Target, a ribosomal subunit interface protein: MTILFNTDKNITVSEKFDASLTTLITNELTRFTDHITRLEVHISDENGSKEGPNDKRCMIEARLEGLQPIAVTGQGDSTEHAVKGAVAKLKAALDTVVGKLKSH

Starting nanobody (VHH): QVQLQESGGGLVQPGGSLRLSCAASGSLLNYYAVGWYRQAPGKQREPVAISISLRPLLYAEPVKGRFTISRDNAQNKVYLQMNSLKPEDTAVYYCWLYNLNTGEESWGQGTQVTVSS

In silico complex, binder last:
Amino acid sequence: MTILFNTDKNITVSEKFDASLTTLITNELTRFTDHITRLEVHISDENGSKEGPNDKRCMIEARLEGLQPIAVTGQGDSTEHAVKGAVAKLKAALDTVVGKLKSH
Amino acid sequence: QVQLQESGGGLVQPGGSLRLSCAASGSLLNYYAVGWYRQAPGKQREPVAISISLRPLLYAEPVKGRFTISRDNAQNKVYLQMNSLKPEDTAVYYCWLYNLNTGEESWGQGTQVTVSS
């Protein structure tokens, strides 16, 4: 599973922060790593440079092997919260399919 | 709206094999998670096998090691290879598609599988 980050020019993401987000995403999606070939993570600032709470948006485009992409979005007051929100939605969508086979 | 047509059911002896096919039309399979369900007489419909990629994701415990789900996106078909069939596998088998972006489900009409001497 390859993870690619794309951010707005108004958002700075350090190499340490990229590694932290990669670990978070990989841990949340552990069950599906053999099915997902690529995640494209797009991070934007809804408010731009305005004062007040930042309103970050994250869109994740997930490519499952042999399927068309799935897209989910999350929002939050920080890059990390927006990414967590989007990952949670992706995980929930995939877990809905797993839930069709009740766990033992 | 996608339409589904199953085939490949029939009467087979215990220990035998069958391959079910599901032909999809009206949309491309590569938009969907795919699966097979079955309904035995007097029972509720139950999931058998599910996949969210070109690889199997999950099998029901009674069929693990005996059944294999696969798909062919180029032919727009889903398959269920059933080996070492047992009388308890007797059921109507349904093809199932799930749109991962919309949550929409689609069902086939079903194909009868009977495992008997």

The site comprised a helical face of the target around Val97, Lys100 and Leu101, a loop and strand from Leu64 to Ala71, and the loop residues Phe32 and His35. The nanobody's CDR2 reached all three areas, CDR1 lay against target Leu67 and Gln68, and CDR3 spanned the strand and helix. Numbering is sequential along each chain, with no antibody scheme, and all mutations were in the binder. Structures and outcomes alike are predictions, untested by experiment.

## Round 1: CDR2 and CDR3

Ser53Trp/Arg55His/Leu100Phe replaced a serine hydrogen-bonded to target His35, an arginine salt-bridged to Glu65 and a leucine resting on Ile70. The variant scored far below the starting design. It had no reliable binding pose, so the added bulk and the replaced arginine could not be judged separately.

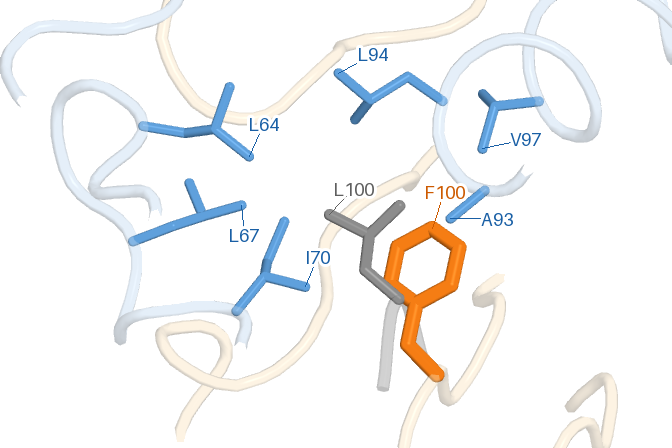
Leu100Phe overlaid on the earlier pose near target Ile70 and Val97, with the old side chain gray, the new one orange and target residues blue. Dashes in these pictures mark polar contacts in a single prediction; some don't hold up in repeat predictions, and the text doesn't count them.

## Round 2: Position 52

Ile52Tyr changed a CDR2 residue nestled against target Phe32, His35 and Val97. It was expected to reduce affinity sharply. No dependable complex emerged, perhaps because this largely nonpolar spot could not accommodate a larger, hydroxyl-bearing ring.

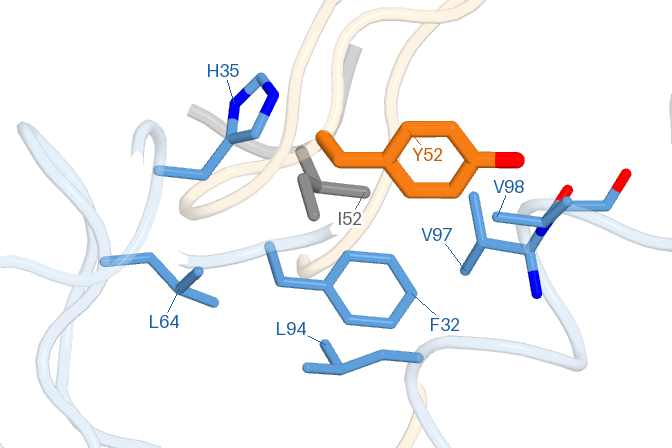
Ile52Tyr overlaid on the earlier pose among target Phe32, His35 and Val97.

## Round 3: All three CDRs

Tyr31Leu/Ile52Tyr/Asn101Ser combined the same tyrosine with changes to Tyr31, which touched target Gln68, and Asn101, which hydrogen-bonded to the Pro69 backbone. This was a far poorer predicted binder, with an uncertain pose. Ile52Tyr alone could have accounted for that.

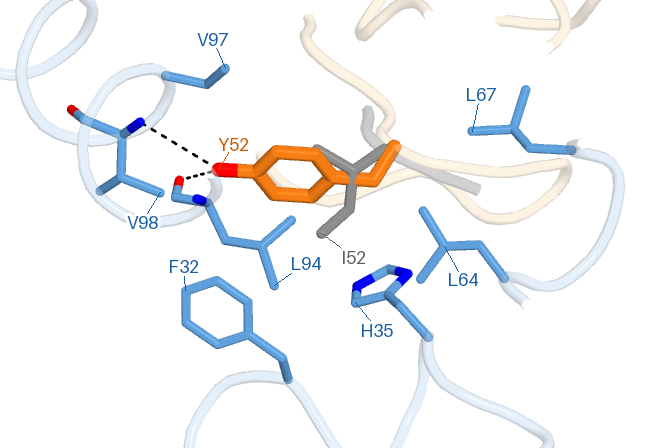
Ile52Tyr with target Phe32, His35, Leu64 and Val97.

## Round 4: Position 50

Ile50Val shortened a CDR2 side chain lying against Lys100 and Leu101 of the target helix. It scored above the starting design and became the running best. Val50 met target Val97, while binder Trp96, Tyr98 and Leu100 gained contacts along the helix and Ala33 lost its contact there. The smaller residue may have let CDR3 settle closer.

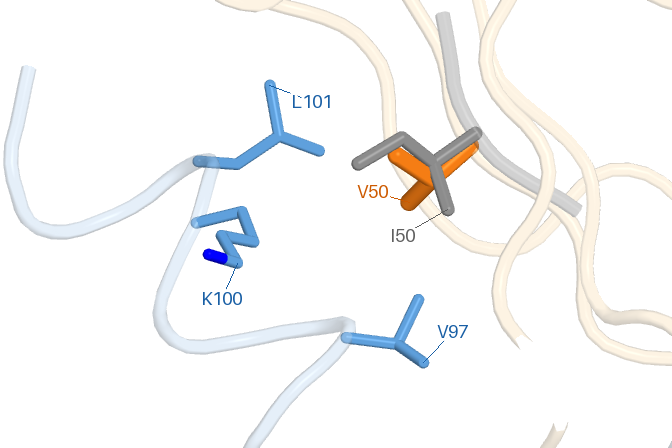
Ile50Val beside target Val97, Lys100 and Leu101.

## Round 5: CDR1 and CDR2

Tyr31Arg/Val50Ile/Leu57Pro altered residues touching target Gln68, Val97 and the Phe32/His35 pair, respectively. The result was a poorer predicted binder than the running best. Arg31 hydrogen-bonded to Gln68 and Ile50 reached Val97 and Leu101, but Pro57 made no lasting contact, and binder Ile52 and Ser53 lost some packing. Proline may have distorted CDR2, though its effect was not isolated.

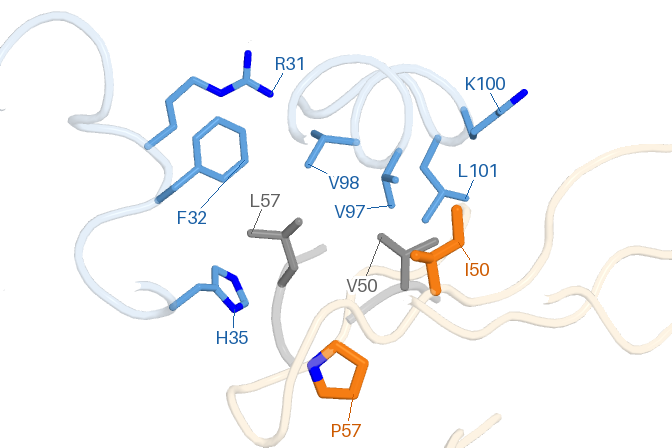
Val50Ile and Leu57Pro with target Phe32, His35, Val97 and Leu101.

## Round 6: Positions 52, 56 and 98

Before Ile52Thr/Pro56Arg/Tyr98Phe, Ile52 contacted target Phe32, His35 and Val97, Pro56 grazed His35, and Tyr98 leaned on Thr96 and Val97. The combination scored far below the running best and could not be placed reliably. Polar side chains may have suited this hydrophobic patch poorly, but no single mutation could be blamed.

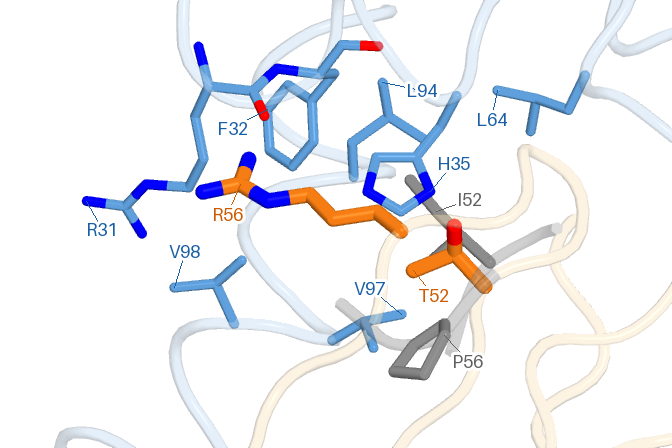
Ile52Thr and Pro56Arg overlaid on the earlier pose near target Phe32, His35 and Val97.

## Round 7: Position 56

Pro56Phe replaced the CDR2 proline that only brushed target His35. It was expected to enhance affinity and joined Val50 in the running best. Phe56 packed against both Phe32 and His35, which binder Ile52 ceased to touch, and Ser53 gained target Leu64 and Leu67. A phenyl ring plausibly covered the target's aromatic pair better than proline could.

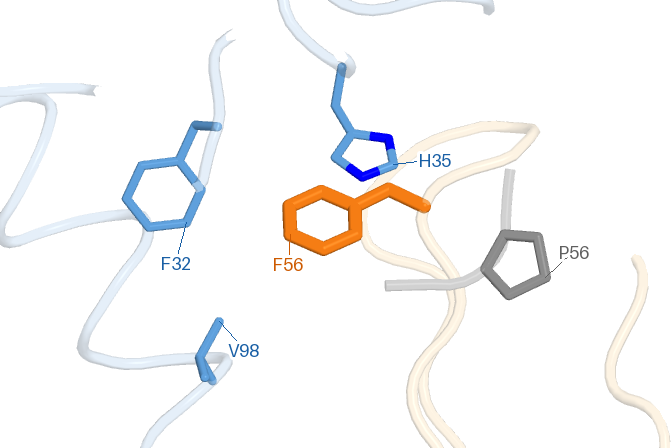
Pro56Phe with target Phe32, His35 and Val98.

## Round 8: Position 31

Tyr31Ile exchanged the CDR1 ring lying on target Gln68 for a branched aliphatic chain. Predicted binding was about unchanged, and Tyr31 stayed. Ile31 also touched Gln68, suggesting that this contact did not require a ring.

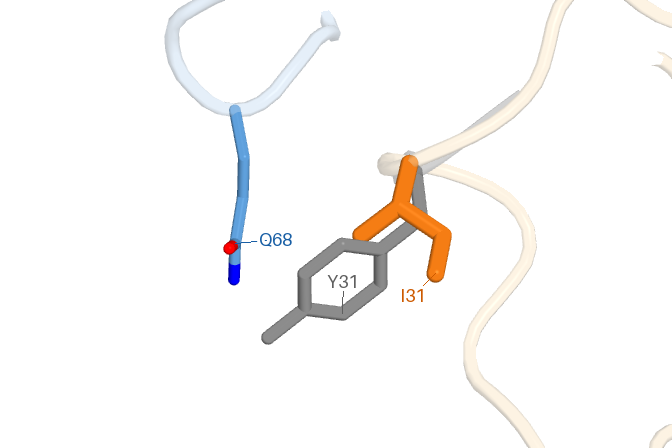
Tyr31Ile beside target Gln68.

## Round 9: Position 52

Ile52Trp enlarged a residue whose packing partner was now target Val97. The variant was a far poorer predicted binder and lacked a trustworthy pose. As with tyrosine, the likely problem was too little room for a large ring.

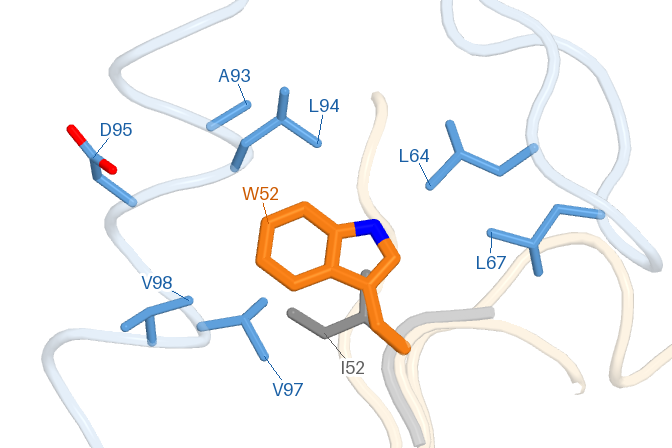
Ile52Trp among target Leu64, Leu94, Val97 and Val98.

## Round 10: Position 103

Gly103Arg added a long, positive side chain at a CDR3 position with no stable target contact. It scored level with the running best and was not kept. Arg103 only skimmed target Lys89, Ala92, Ala93 and Thr96, probably too lightly to matter.

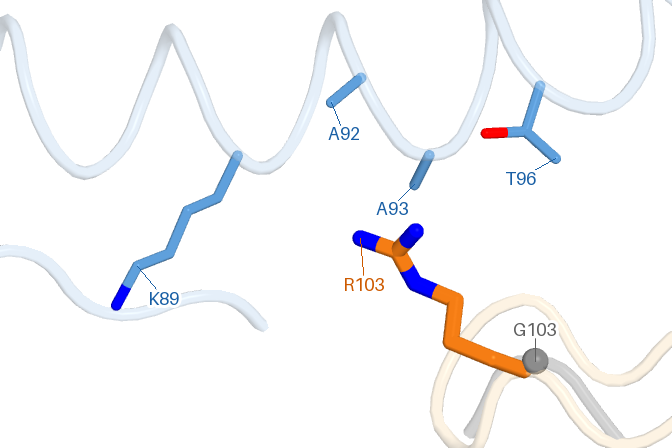
Gly103Arg near target Lys89, Ala92, Ala93 and Thr96.

## Round 11: Position 104

Glu104Ser removed a CDR3 charge that had no regular partner on the target. It was expected to leave affinity much the same and was set aside. Serine found no partner either, consistent with a position outside the interface.

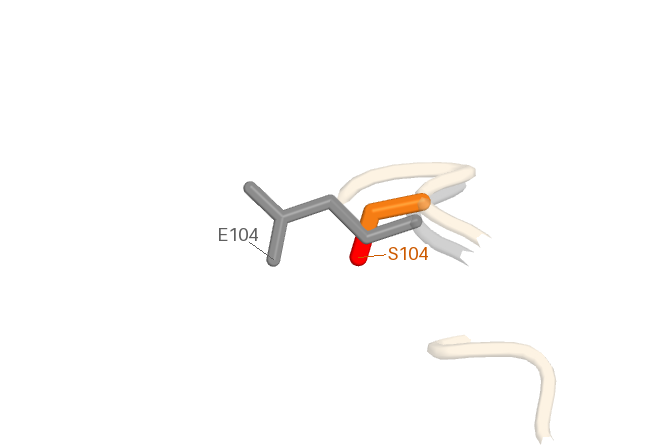
Glu104Ser, with no target residue close enough to draw.

## Round 12: All three CDRs

Ala33Val/Val50Ile/Gly103Arg changed Val50, by now resting on target Leu101, and two residues without persistent contacts. The trio scored above the running best and was carried forward. Ile50 spanned target Val97, Lys100 and Leu101, Val33 grazed Leu67 and Val97, and binder Leu100 gained Ala93, while Arg103 held no contact.

Fuller coverage of the helix may have helped, but no mutation could be credited alone. Since valine had outscored isoleucine in round 4, either the surroundings had shifted that preference or the other mutations outweighed it.

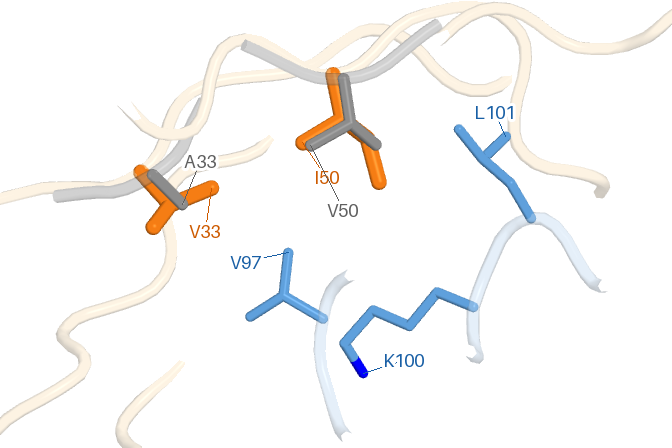
Val50Ile and Ala33Val with target Val97, Lys100 and Leu101.

## Round 13: Position 56

Phe56Val swapped the ring on target Phe32 and His35 for a small branched group. The mutation was expected to reduce affinity, so Phe56 remained. Val56 reached only His35, and binder Ile50 lost Val97. Like proline, valine seemed too short to cover both target rings.

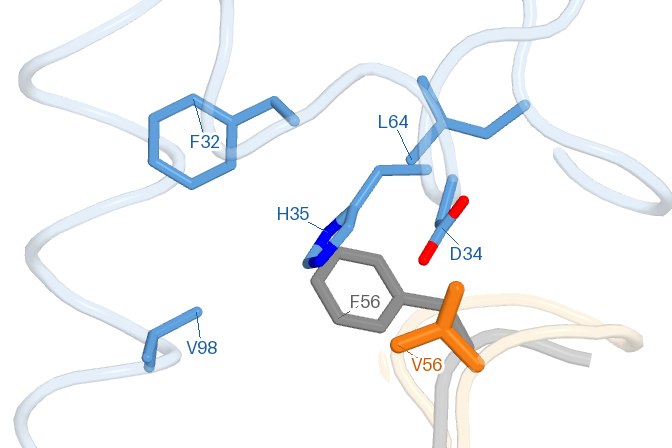
Phe56Val with target Phe32, Asp34 and His35.

## Round 14: Position 50

Ile50Met put a flexible chain where isoleucine touched target Val97, Lys100 and Leu101. This gave a comparable predicted binder, and Ile50 was retained. Met50 kept Lys100 and Leu101, while binder Leu100 picked up Val97, possibly compensating for the lost contact.

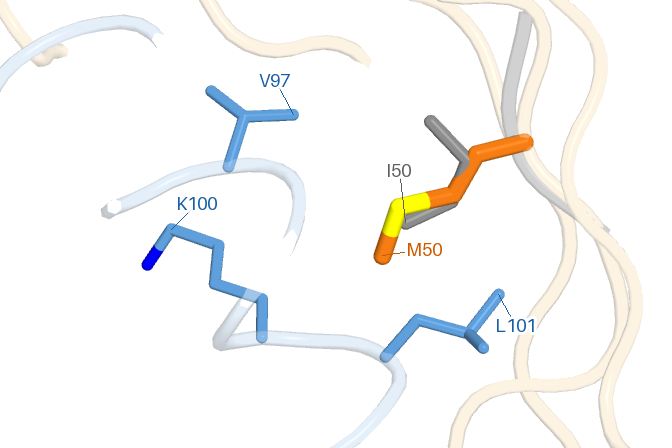
Ile50Met beside target Val97, Lys100 and Leu101.

## Round 15: Position 54

Leu54Lys changed a CDR2 residue that lay against target Glu65 and shared a backbone hydrogen bond with it. The variant scored about even with the running best and was not adopted. Lys54 preserved both interactions and added a salt bridge to Glu65, but binder Arg55 lost its packing there. A second positive charge may have been redundant.

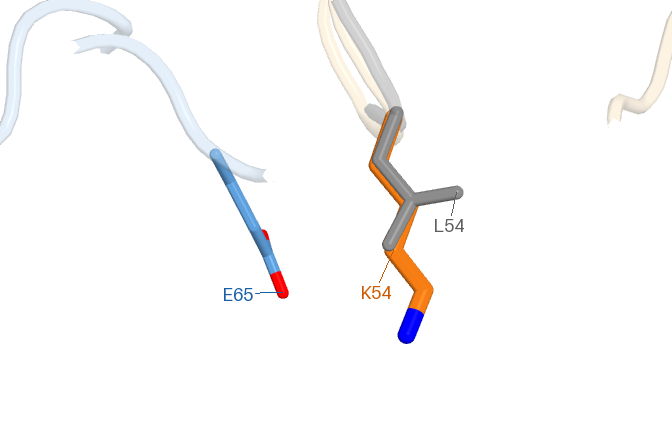
Leu54Lys beside target Glu65.

## Round 16: Across CDR2

Ser53Val/Phe56Thr/Leu58Val replaced the serine on target Leu64, the ring on Phe32 and His35, and the leucine on Val98 and Leu101. Together they were expected to reduce affinity greatly. No credible pose was available to explain why, although shrinking two hydrophobic side chains was a plausible cause.

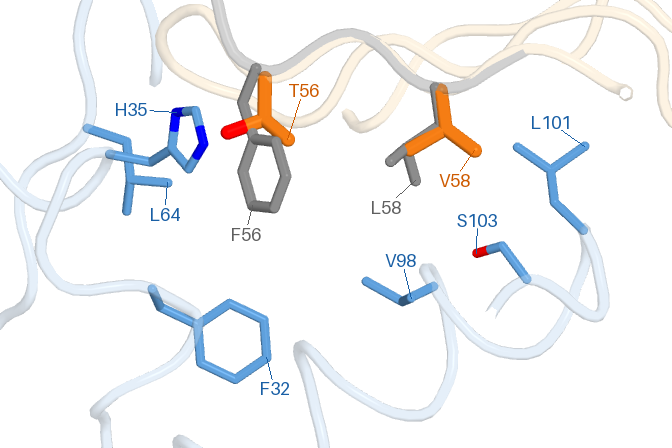
Phe56Thr and Leu58Val overlaid on the earlier pose near target Phe32, His35, Val98 and Leu101.

## Round 17: Position 105

Glu105Tyr replaced the CDR3 glutamate salt-bridged to target Lys100. Predicted affinity hardly moved, and Glu105 stayed. Tyr105 made no sustained contact, so the salt bridge apparently contributed little.

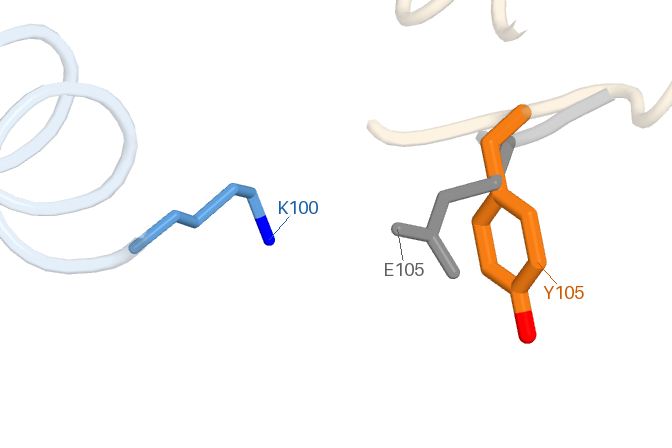
Glu105Tyr near target Lys100.

## What the predictions favored

The overall best design came from round 12: QVQLQESGGGLVQPGGSLRLSCAASGSLLNYYVVGWYRQAPGKQREPVAISISLRFLLYAEPVKGRFTISRDNAQNKVYLQMNSLKPEDTAVYYCWLYNLNTREESWGQGTQVTVSS

It carried Ala33Val/Pro56Phe/Gly103Arg, with position 50 back at isoleucine, and was a far better predicted binder than the start, with a confidently modelled interface.

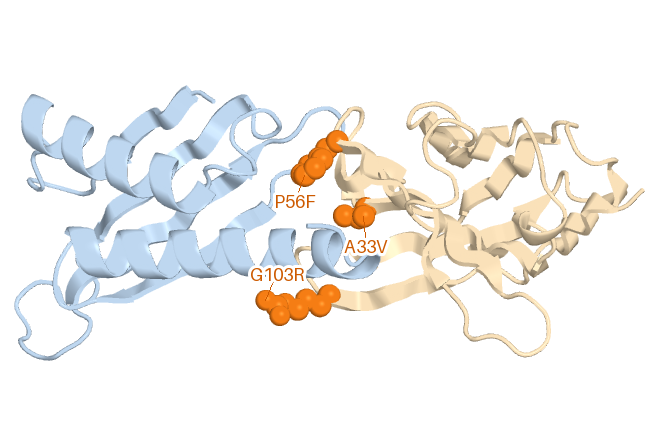
The final complex, with the target pale blue, the binder pale orange and side chains that differ from the start as orange spheres.

The predictions favored close hydrophobic packing. The clearest preference was for phenylalanine at binder position 56, covering target Phe32 and His35. Position 52 was best left as isoleucine against Val97, while position 50 accepted valine, isoleucine or methionine along the helix. Binder Pro47, Leu58, Trp96, Tyr98 and Leu100 completed that surface, although none was varied alone.

Along the target's loop and strand, the best model retained hydrogen bonds to the backbone from binder Asn30, Leu54, Asn73 and Asn101, plus the salt bridge from Arg55 to target Glu65. Single mutations at binder positions 31, 54, 103, 104 and 105 made little predicted difference, even when a salt bridge was gained or lost. The predictions argued against large rings at 52 and small side chains at 56 and, less certainly, against proline at 57 or threonine at 52, which were tried only in combinations.